Side-chain substitutions in a minibinder against a Calidithermus hydrolase

The target is an oxidized purine nucleoside triphosphate hydrolase from Calidithermus, or possibly one domain of it. Its site combines strands, helices and loops, including both ends of the chain.

Target sequence: MIVCSDVLLFDRPNGRLGMGRKKRGVEVGKIQGYGGKLAPGETLAQCALRELLEEAGVRAKEQNLWYVAHLTFEFPHKPEWSQVVHVFRLEHWEGEPQETEEMAPVWCDLRALPYQEMWDDARYWMPRVLEGRKVRMRFVYGEDNQTVARAEHEEWPS

Starting minibinder, 66 residues: GIEKMKKLAKKIKDPKNRKAVEKAIEEYGEAFASVLENEEEESEDFFIFFLEDIMAMIGIPKEELQ

A model of the two together, with the target as the first chain:
């Protein structure tokens, strides 16, 4: 199973969430947070910040990351896609998101996320994160590898 | 942290799976445990979840912890 970090940029004064539209790969056209696979020798937070810099040109400090979601994705019909994603919230950063080879920045209204342009799992967990809650969920994707067939809440450690 | 994951991993009955998980904890355990640095409290249950992630990463089912 692949281990990933992901980061969401919360621009609360302007009521918007910073994400990116994927320009390459299997998720091309989807709007998602900035992130990628954990590399050898780095922490999950280091992975998140490295990917943010690579994909959007944004710099931030590890002390400003808040761990908000633990998401497990199972793809029975494409097992090599199966992954666990550790999602961080970031409210303070340096610079402005820039278009890169991998991602085009998208500012989304915090009150009206474009779920139809995101992975199908997002409508299950994003509302809780936007409410300031921490989320642990497991998703099983269906035969098309695009639609969630099963979604389960799991306990967040107390 | 990482020591709690090692303690839990010793309960794995299959010796090959136990050794593989113990090696993965040495390699990846700190990467997962560090996620708590900004949090107020750590619990033993939290390290179970990270251990399950490490096990899944190397293809060993979480049921091995039973």
């Amino acid at each position: 199973m692949i281990v990933c970090s992901d980061v969401l940029l919360f621009d609360r004064p302007n009521g918007r969430l910073g994400m990116g539209r994927k320009k390459r790969g299997v998720e091309v056209g989807k709007i998602q947070g900035y992130g990628g696979k954990l590399a050898p020798g780095e922490t999950l937070a280091q992975c998140a910040l490295r990917e943010l810099l690579e994909e959007a040109g944004v710099r931030a400090k590890e002390q400003n990351l808040w761990y908000v979601a633990h998401l497990t994705f199972e793809f029975p019909h494409k097992p090599e896609w199966s992954q666990v994603v550790h999602v961080f919230r970031l409210e303070h950063w340096e610079g402005e998101p820039q278009e890169t080879e991998e991602m085009a920045p998208v500012w989304c209204d915090l009150r009206a996320l474009p779920y139809q342009e995101m992975w199908d799992d997002a409508r299950y967990w994003m509302p809780r994160v936007l409410e300031g809650r921490k989320v642990r969920m497991r998703f099983v994707y269906g035969e098309d590898n695009q639609t969630v067939a099963r979604a389960e809440h799991e306990e967040w450690p107390s | 942290g990482i020591e709690k994951m090692k303690k839990l991993a010793k309960k794995i009955k299959d010796p090959k799976n136990r050794k593989a998980v113990e090696k993965a904890i040495e390699e990846y355990g700190e990467a997962f445990a560090s996620v708590l640095e900004n949090e107020e409290e750590e619990s033993e249950d939290f390290f179970i979840f990270f251990l399950e992630d490490i096990m899944a990463m190397i293809g060993i089912p979480k049921e091995e912890l039973q």

All structures and binding effects described here come from computation rather than experiment. Each round makes substitutions in the parent, the best binder so far. Because they come in pairs, their individual effects can only be inferred.

In round 1, the binder bearing tryptophan in place of both Phe32 and Phe46 is predicted to far outperform the starting design. Trp32, on the second helix, keeps target Val3 and Leu44 but releases Leu38 and His86. Trp46, on the third, keeps target Trp156 and Pro157, while binder Phe49 replaces it and Phe50 against target Tyr67. Binder Ser34 gains a hydrogen bond to the target's Ala45 backbone. The larger rings may fit these hydrophobic patches better, and both are carried forward.

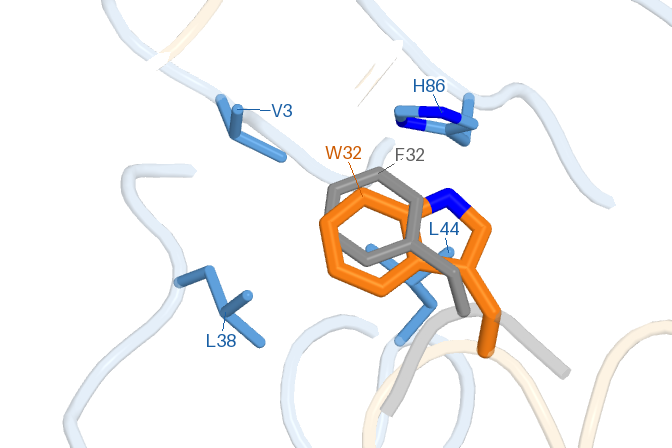
Tryptophan in place of Phe32 near target Val3, Leu38, Leu44 and His86, with the old side chain gray, the new one orange and target residues blue. The close-ups each come from a single predicted structure, whose polar contacts are dashed; only those that persist from model to model count as bonds in the text.

In round 2, leucine in place of Trp46 with glutamate in place of Met57 seems to diminish predicted affinity sharply. No reliable pose emerges. Leucine offers target Trp156 and Pro157 less surface, and glutamate puts a charge where methionine lay against nonpolar target Val3.

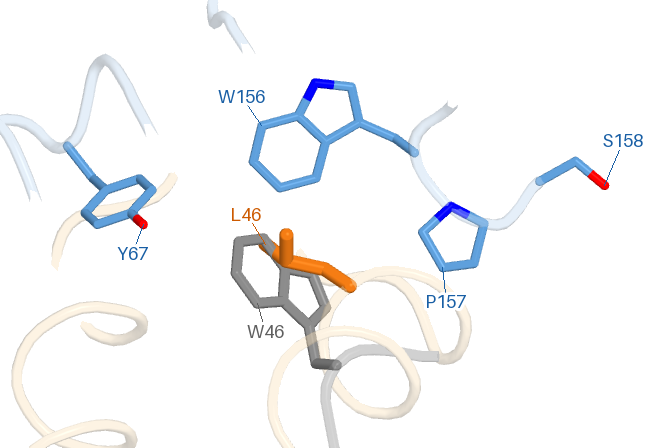
Leucine in place of Trp46, with target Tyr67, Trp156 and Pro157.

In round 3, the variant with tyrosine in place of Trp46 and serine in place of Glu52 behaves as a compromised binder in the model. The pose shifts, with Tyr46 lying against target Tyr67, Lys134 and Arg136. Ser52 touches target Trp156 but cannot replace the salt bridge to Arg136, and backbone hydrogen bonds to target Leu44 and Ala45 disappear.

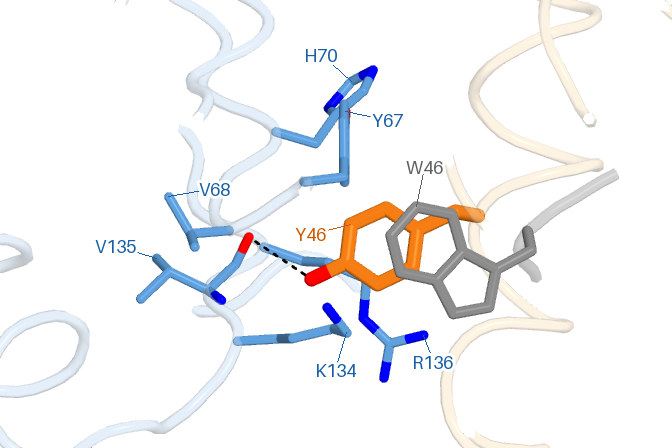
Tyrosine in place of Trp46 near target Tyr67, Lys134 and Arg136, with the parent laid onto the new pose.

In round 4, with glutamine in place of Trp32 and valine in place of Trp46, predicted binding is much worse. The binder finds no dependable placement, plausibly because a polar amide and a short branched side chain cannot cover the hydrophobic patches that held the rings.

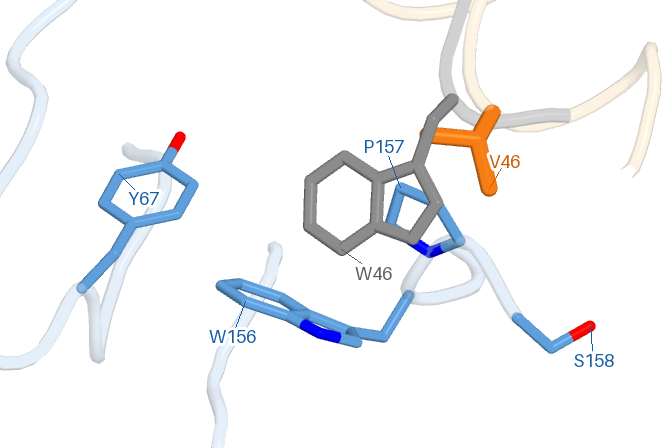
Valine in place of Trp46, laid onto the parent's pose near target Tyr67, Trp156 and Pro157.

In round 5, the binder bearing asparagine in place of its Glu42 and phenylalanine in place of Trp46 is predicted to fall far short of the parent. Loop position 42 makes no lasting contact either way. Phe46 trades target Pro157 for Tyr67, and binder Ala56 and Met57 lose backbone hydrogen bonds to target Met1. The smaller ring may seat the third helix less well.

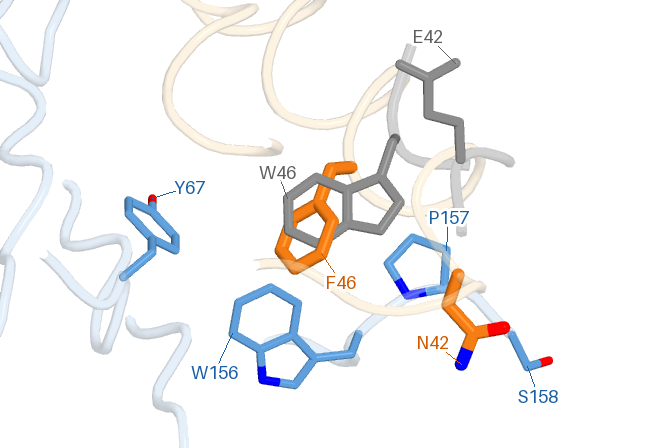
Phenylalanine in place of Trp46 and asparagine in place of Glu42, with target Tyr67, Trp156 and Pro157.

In round 6, aspartate in place of Glu52 with phenylalanine in place of Lys62 appears to lower computed affinity. Asp52 still pairs with target Arg136. Lys62, though near the like charge of target Arg138, had a salt bridge to Glu154, whereas Phe62 makes no steady contact. Losing that bridge may outweigh any relief from repulsion.

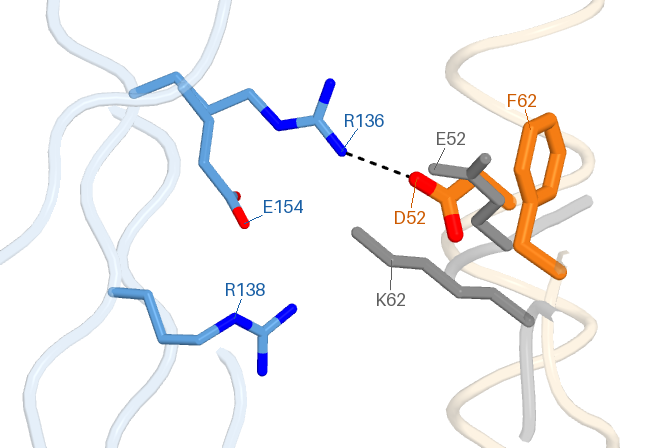
Aspartate in place of Glu52 and phenylalanine in place of Lys62, with target Arg136, Arg138 and Glu154.

In round 7, the variant with glutamate in place of Asp53 and alanine in place of Met57 is modelled as a severely compromised binder. Its pose is unresolved. Asp53 hydrogen-bonds to target His70 and His86, an arrangement that a longer acid may overshoot, and alanine is probably too short to reach target Val3.

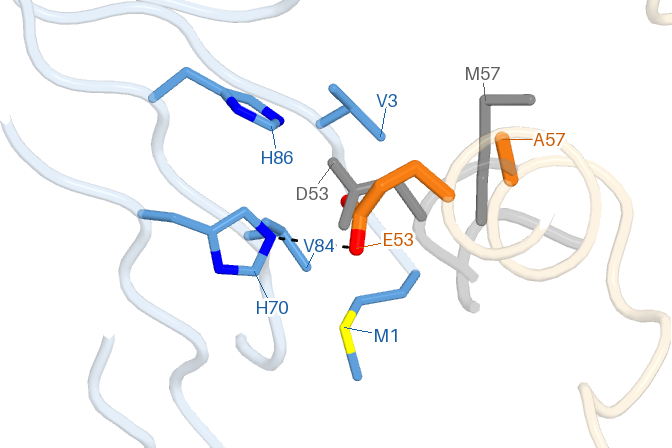
Glutamate in place of Asp53 and alanine in place of Met57, with target Val3, His70 and His86.

In round 8, with phenylalanine in place of Trp46 and serine in place of Ala56, the expected binding is far weaker. No convincing complex forms. The ring facing target Trp156 and Pro157 shrinks again, and serine adds a hydroxyl that may disturb the backbone pairing with target Met1.

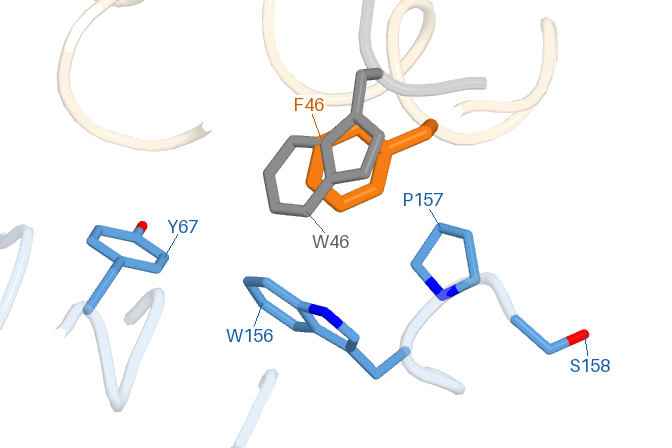
Phenylalanine in place of Trp46, with target Tyr67, Trp156 and Pro157.

In round 9, the binder bearing methionine in place of Val35 and asparagine in place of Asp45 is predicted to underperform the parent badly. Met35 keeps target Leu44 and Tyr67 and also reaches His86. Asn45 exchanges packing against target Pro157 for a hydrogen bond to the Ser158 backbone. These contacts do not explain so large a loss.

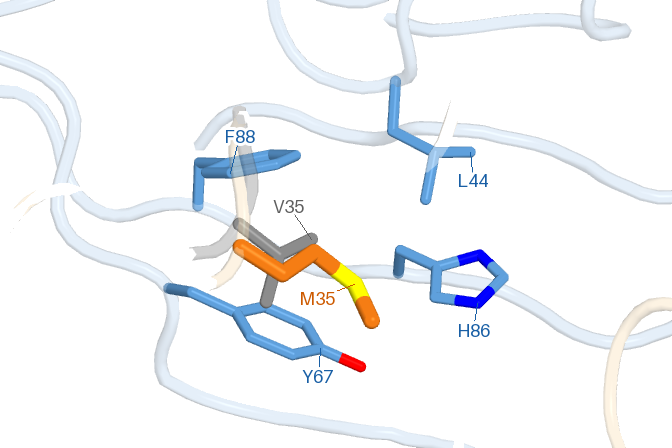
Methionine in place of Val35, with target Leu44, Tyr67, His86 and Phe88.

In round 10, lysine in place of Ala31 with histidine in place of Phe49 seems to cut predicted affinity steeply. The model settles on no pose. Lysine may crowd the spot where Ala31 pairs with the target's Leu44 backbone, and histidine brings polarity to a position nestled among target Tyr67, His70, Arg136 and Pro157.

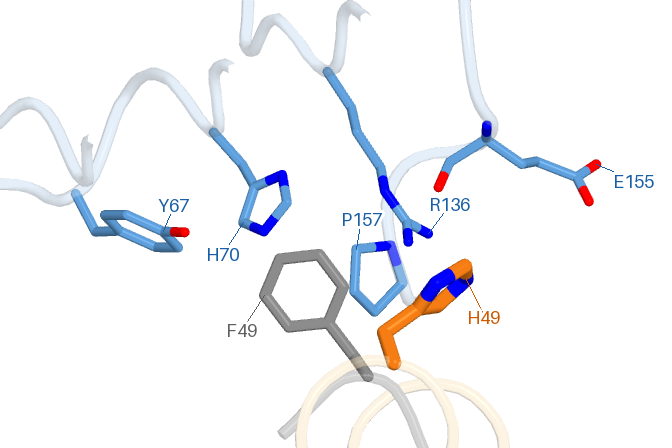
Histidine in place of Phe49, laid onto the parent's pose near target Tyr67, His70, Arg136 and Pro157.

In round 11, the variant with glycine in place of Ala31 and glutamine in place of Phe49 behaves as a much poorer binder in the prediction. The pose moves, and Gly31 only grazes target Thr43, losing the Leu44 backbone bond, perhaps because glycine loosens the helix. Gln49 hydrogen-bonds to target His70 and Arg136 but leaves Tyr67 and Pro157, apparently a poor exchange for nonpolar packing.

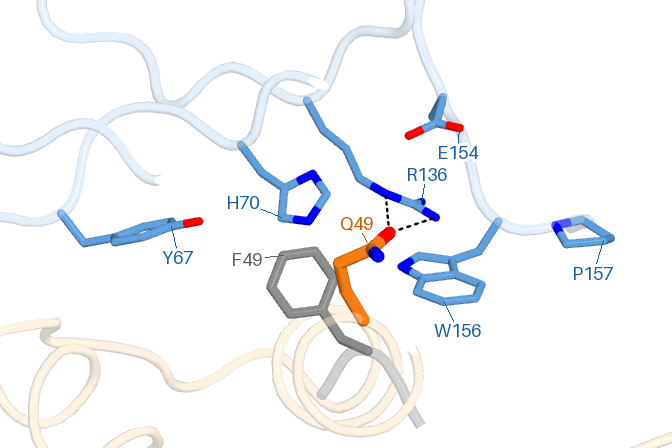
Glutamine in place of Phe49, with target His70, Arg136, Trp156 and Pro157.

In round 12, with serine in place of Glu30 and aspartate in place of Glu41, predicted binding is about the same. Position 30 just brushes target Thr43 before and after, and loop position 41 has no steady partner, which may explain the tolerance. The parent is retained.

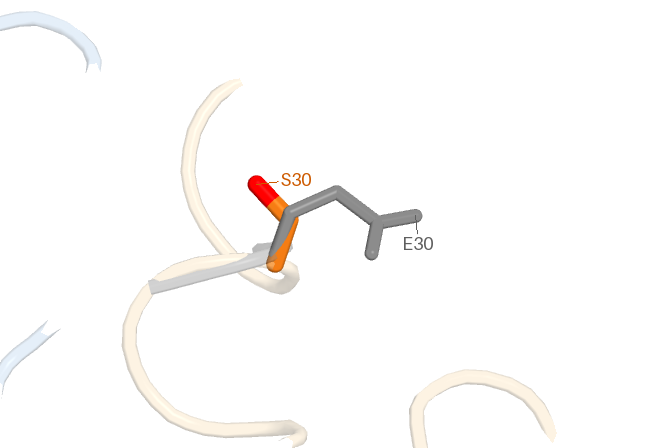
Serine in place of Glu30, with no target residue close enough to be drawn.

In round 13, the binder bearing histidine in place of Asp53 and leucine in place of Ala56 is predicted to trail the parent by far. It cannot be placed with confidence. The carboxylate that engaged target His70 and His86 is gone, and leucine may be too bulky beside target Met1.

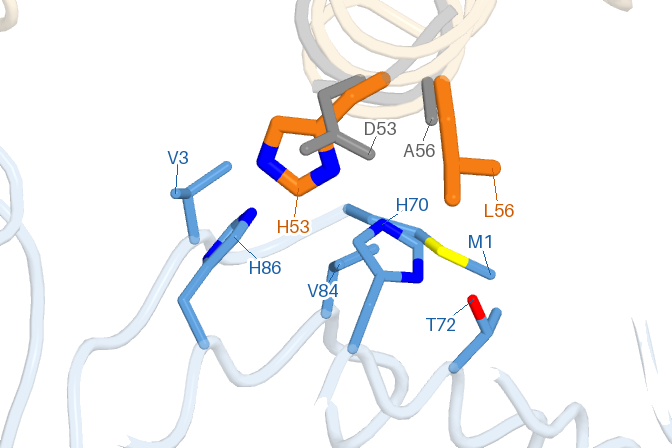
Histidine in place of Asp53 and leucine in place of Ala56, laid onto the parent's pose near target Met1, His70 and His86.

In round 14, tyrosine in place of Phe49 with arginine in place of Asp53 appears to reduce modelled affinity greatly. No credible pose results. Arginine presents a long, positive side chain to the target histidines, and the tyrosine hydroxyl may be hard to accommodate in a packed position.

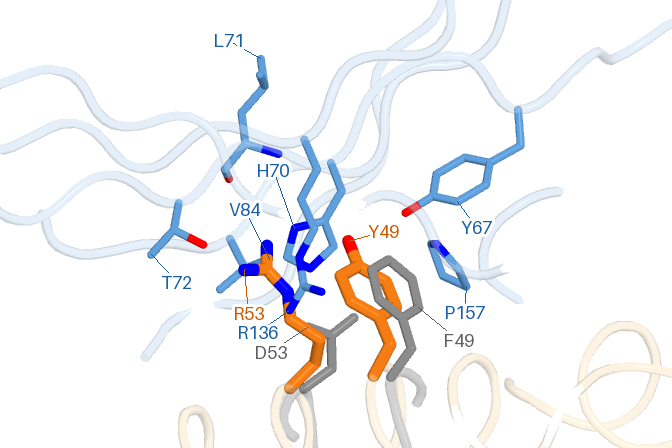
Arginine in place of Asp53 and tyrosine in place of Phe49, laid onto the parent's pose near target Tyr67, His70 and Arg136.

In round 15, the variant with tryptophan in place of both Ala31 and Glu52 is computed to be a heavily compromised binder. Trp31 keeps the backbone bond to target Leu44 and adds packing against Leu38, while Trp52 gives up the salt bridge with target Arg136 to rest on Pro157. The pose shifts, separating binder Trp46 from target Trp156 and binder Ser34 from target Ala45, so the bulk may displace better contacts.

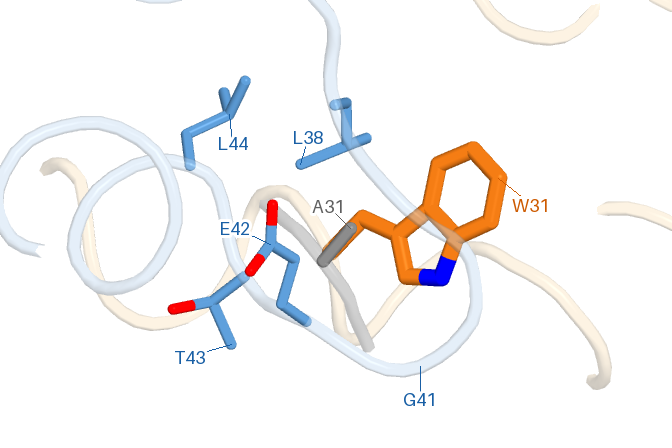
Tryptophan in place of Ala31, with target Leu38, Thr43 and Leu44.

In round 16, with leucine in place of Phe49 and valine in place of Ile58, predicted binding is better. Leu49 keeps target His70, Arg136 and Pro157 while releasing Tyr67, and position 58 has no steady target contact either way. Binder Trp32 gains a hydrogen bond to target His86, though binder Met57 loses its backbone bond to target Met1. A smaller, still nonpolar residue at 49 may ease the fit, but Val58 could also contribute. This variant becomes the parent.

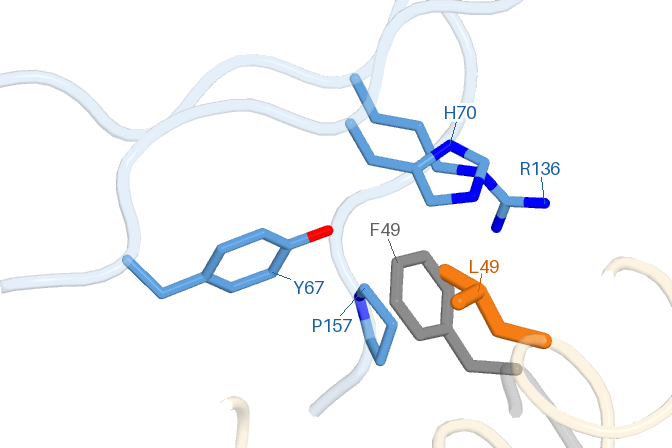
Leucine in place of Phe49, with target Tyr67, His70, Arg136 and Pro157.

In round 17, the binder bearing glutamine in place of Asn38 and phenylalanine in place of Glu39 is predicted to underperform the new parent. Gln38 keeps the loop's contacts with target Trp66 and the Leu65 backbone, adding a hydrogen bond to the Tyr67 backbone. Phe39 lies against target Tyr67 and Trp156 but forfeits the salt bridge with Lys134, and binder Glu52 parts from target Arg136. The new contacts seem not to repay the lost charge pairs.

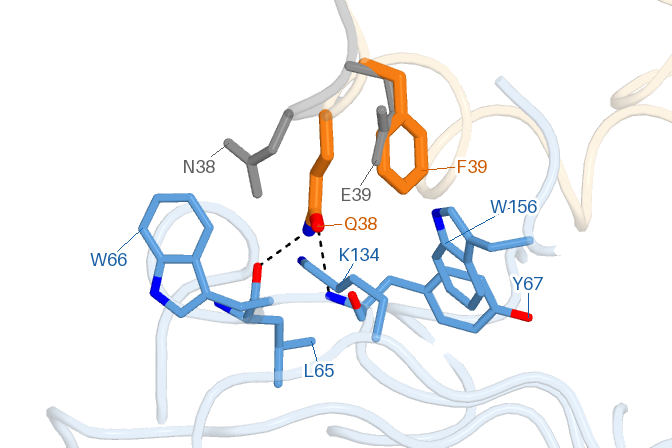
Glutamine in place of Asn38 and phenylalanine in place of Glu39, with target Leu65, Trp66, Tyr67, Lys134 and Trp156.

The best design overall comes from round 16 and carries Trp32, Trp46, Leu49 and Val58. It is predicted to bind far better than the starting design, through a confidently modelled interface.

Final sequence: GIEKMKKLAKKIKDPKNRKAVEKAIEEYGEAWASVLENEEEESEDWFILFLEDIMAMVGIPKEELQ

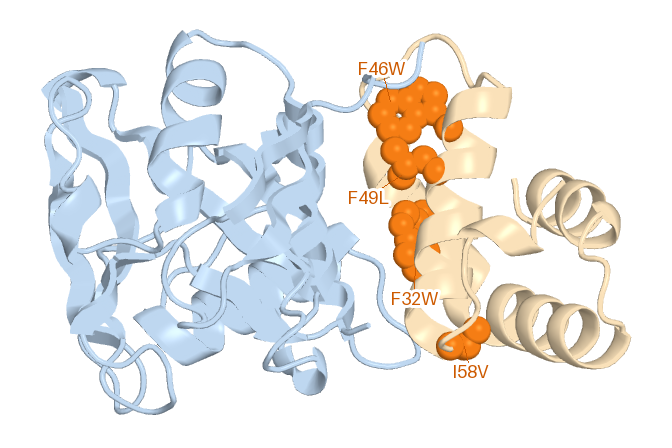
The final complex, with the target pale blue, the binder pale orange and side chains that differ from the start as orange spheres.

Against this target, the predictions favor tryptophan at binder position 32, facing target Val3, Leu44 and His86, and at 46, facing Tyr67, Trp156 and Pro157. Position 49 suits a nonpolar side chain, with leucine in the best design. The predictions also favor keeping small alanines at 31 and 56, where the binder pairs with the backbone of target Leu44 and Met1, along with Val35 against target Tyr67 and Met57 against target Val3.

Among polar contacts, they favor binder Asp53 for target His70 and His86, and binder Glu39 and Glu52 for target Lys134 and Arg136. Binder positions 30 and 41 tolerate the polar replacements tried. Although no substitution is tested alone, the results argue against smaller residues at 46, polar groups at 49, replacing Asp53, adding bulk at 31 or 56, and trading salt bridges for aromatic packing.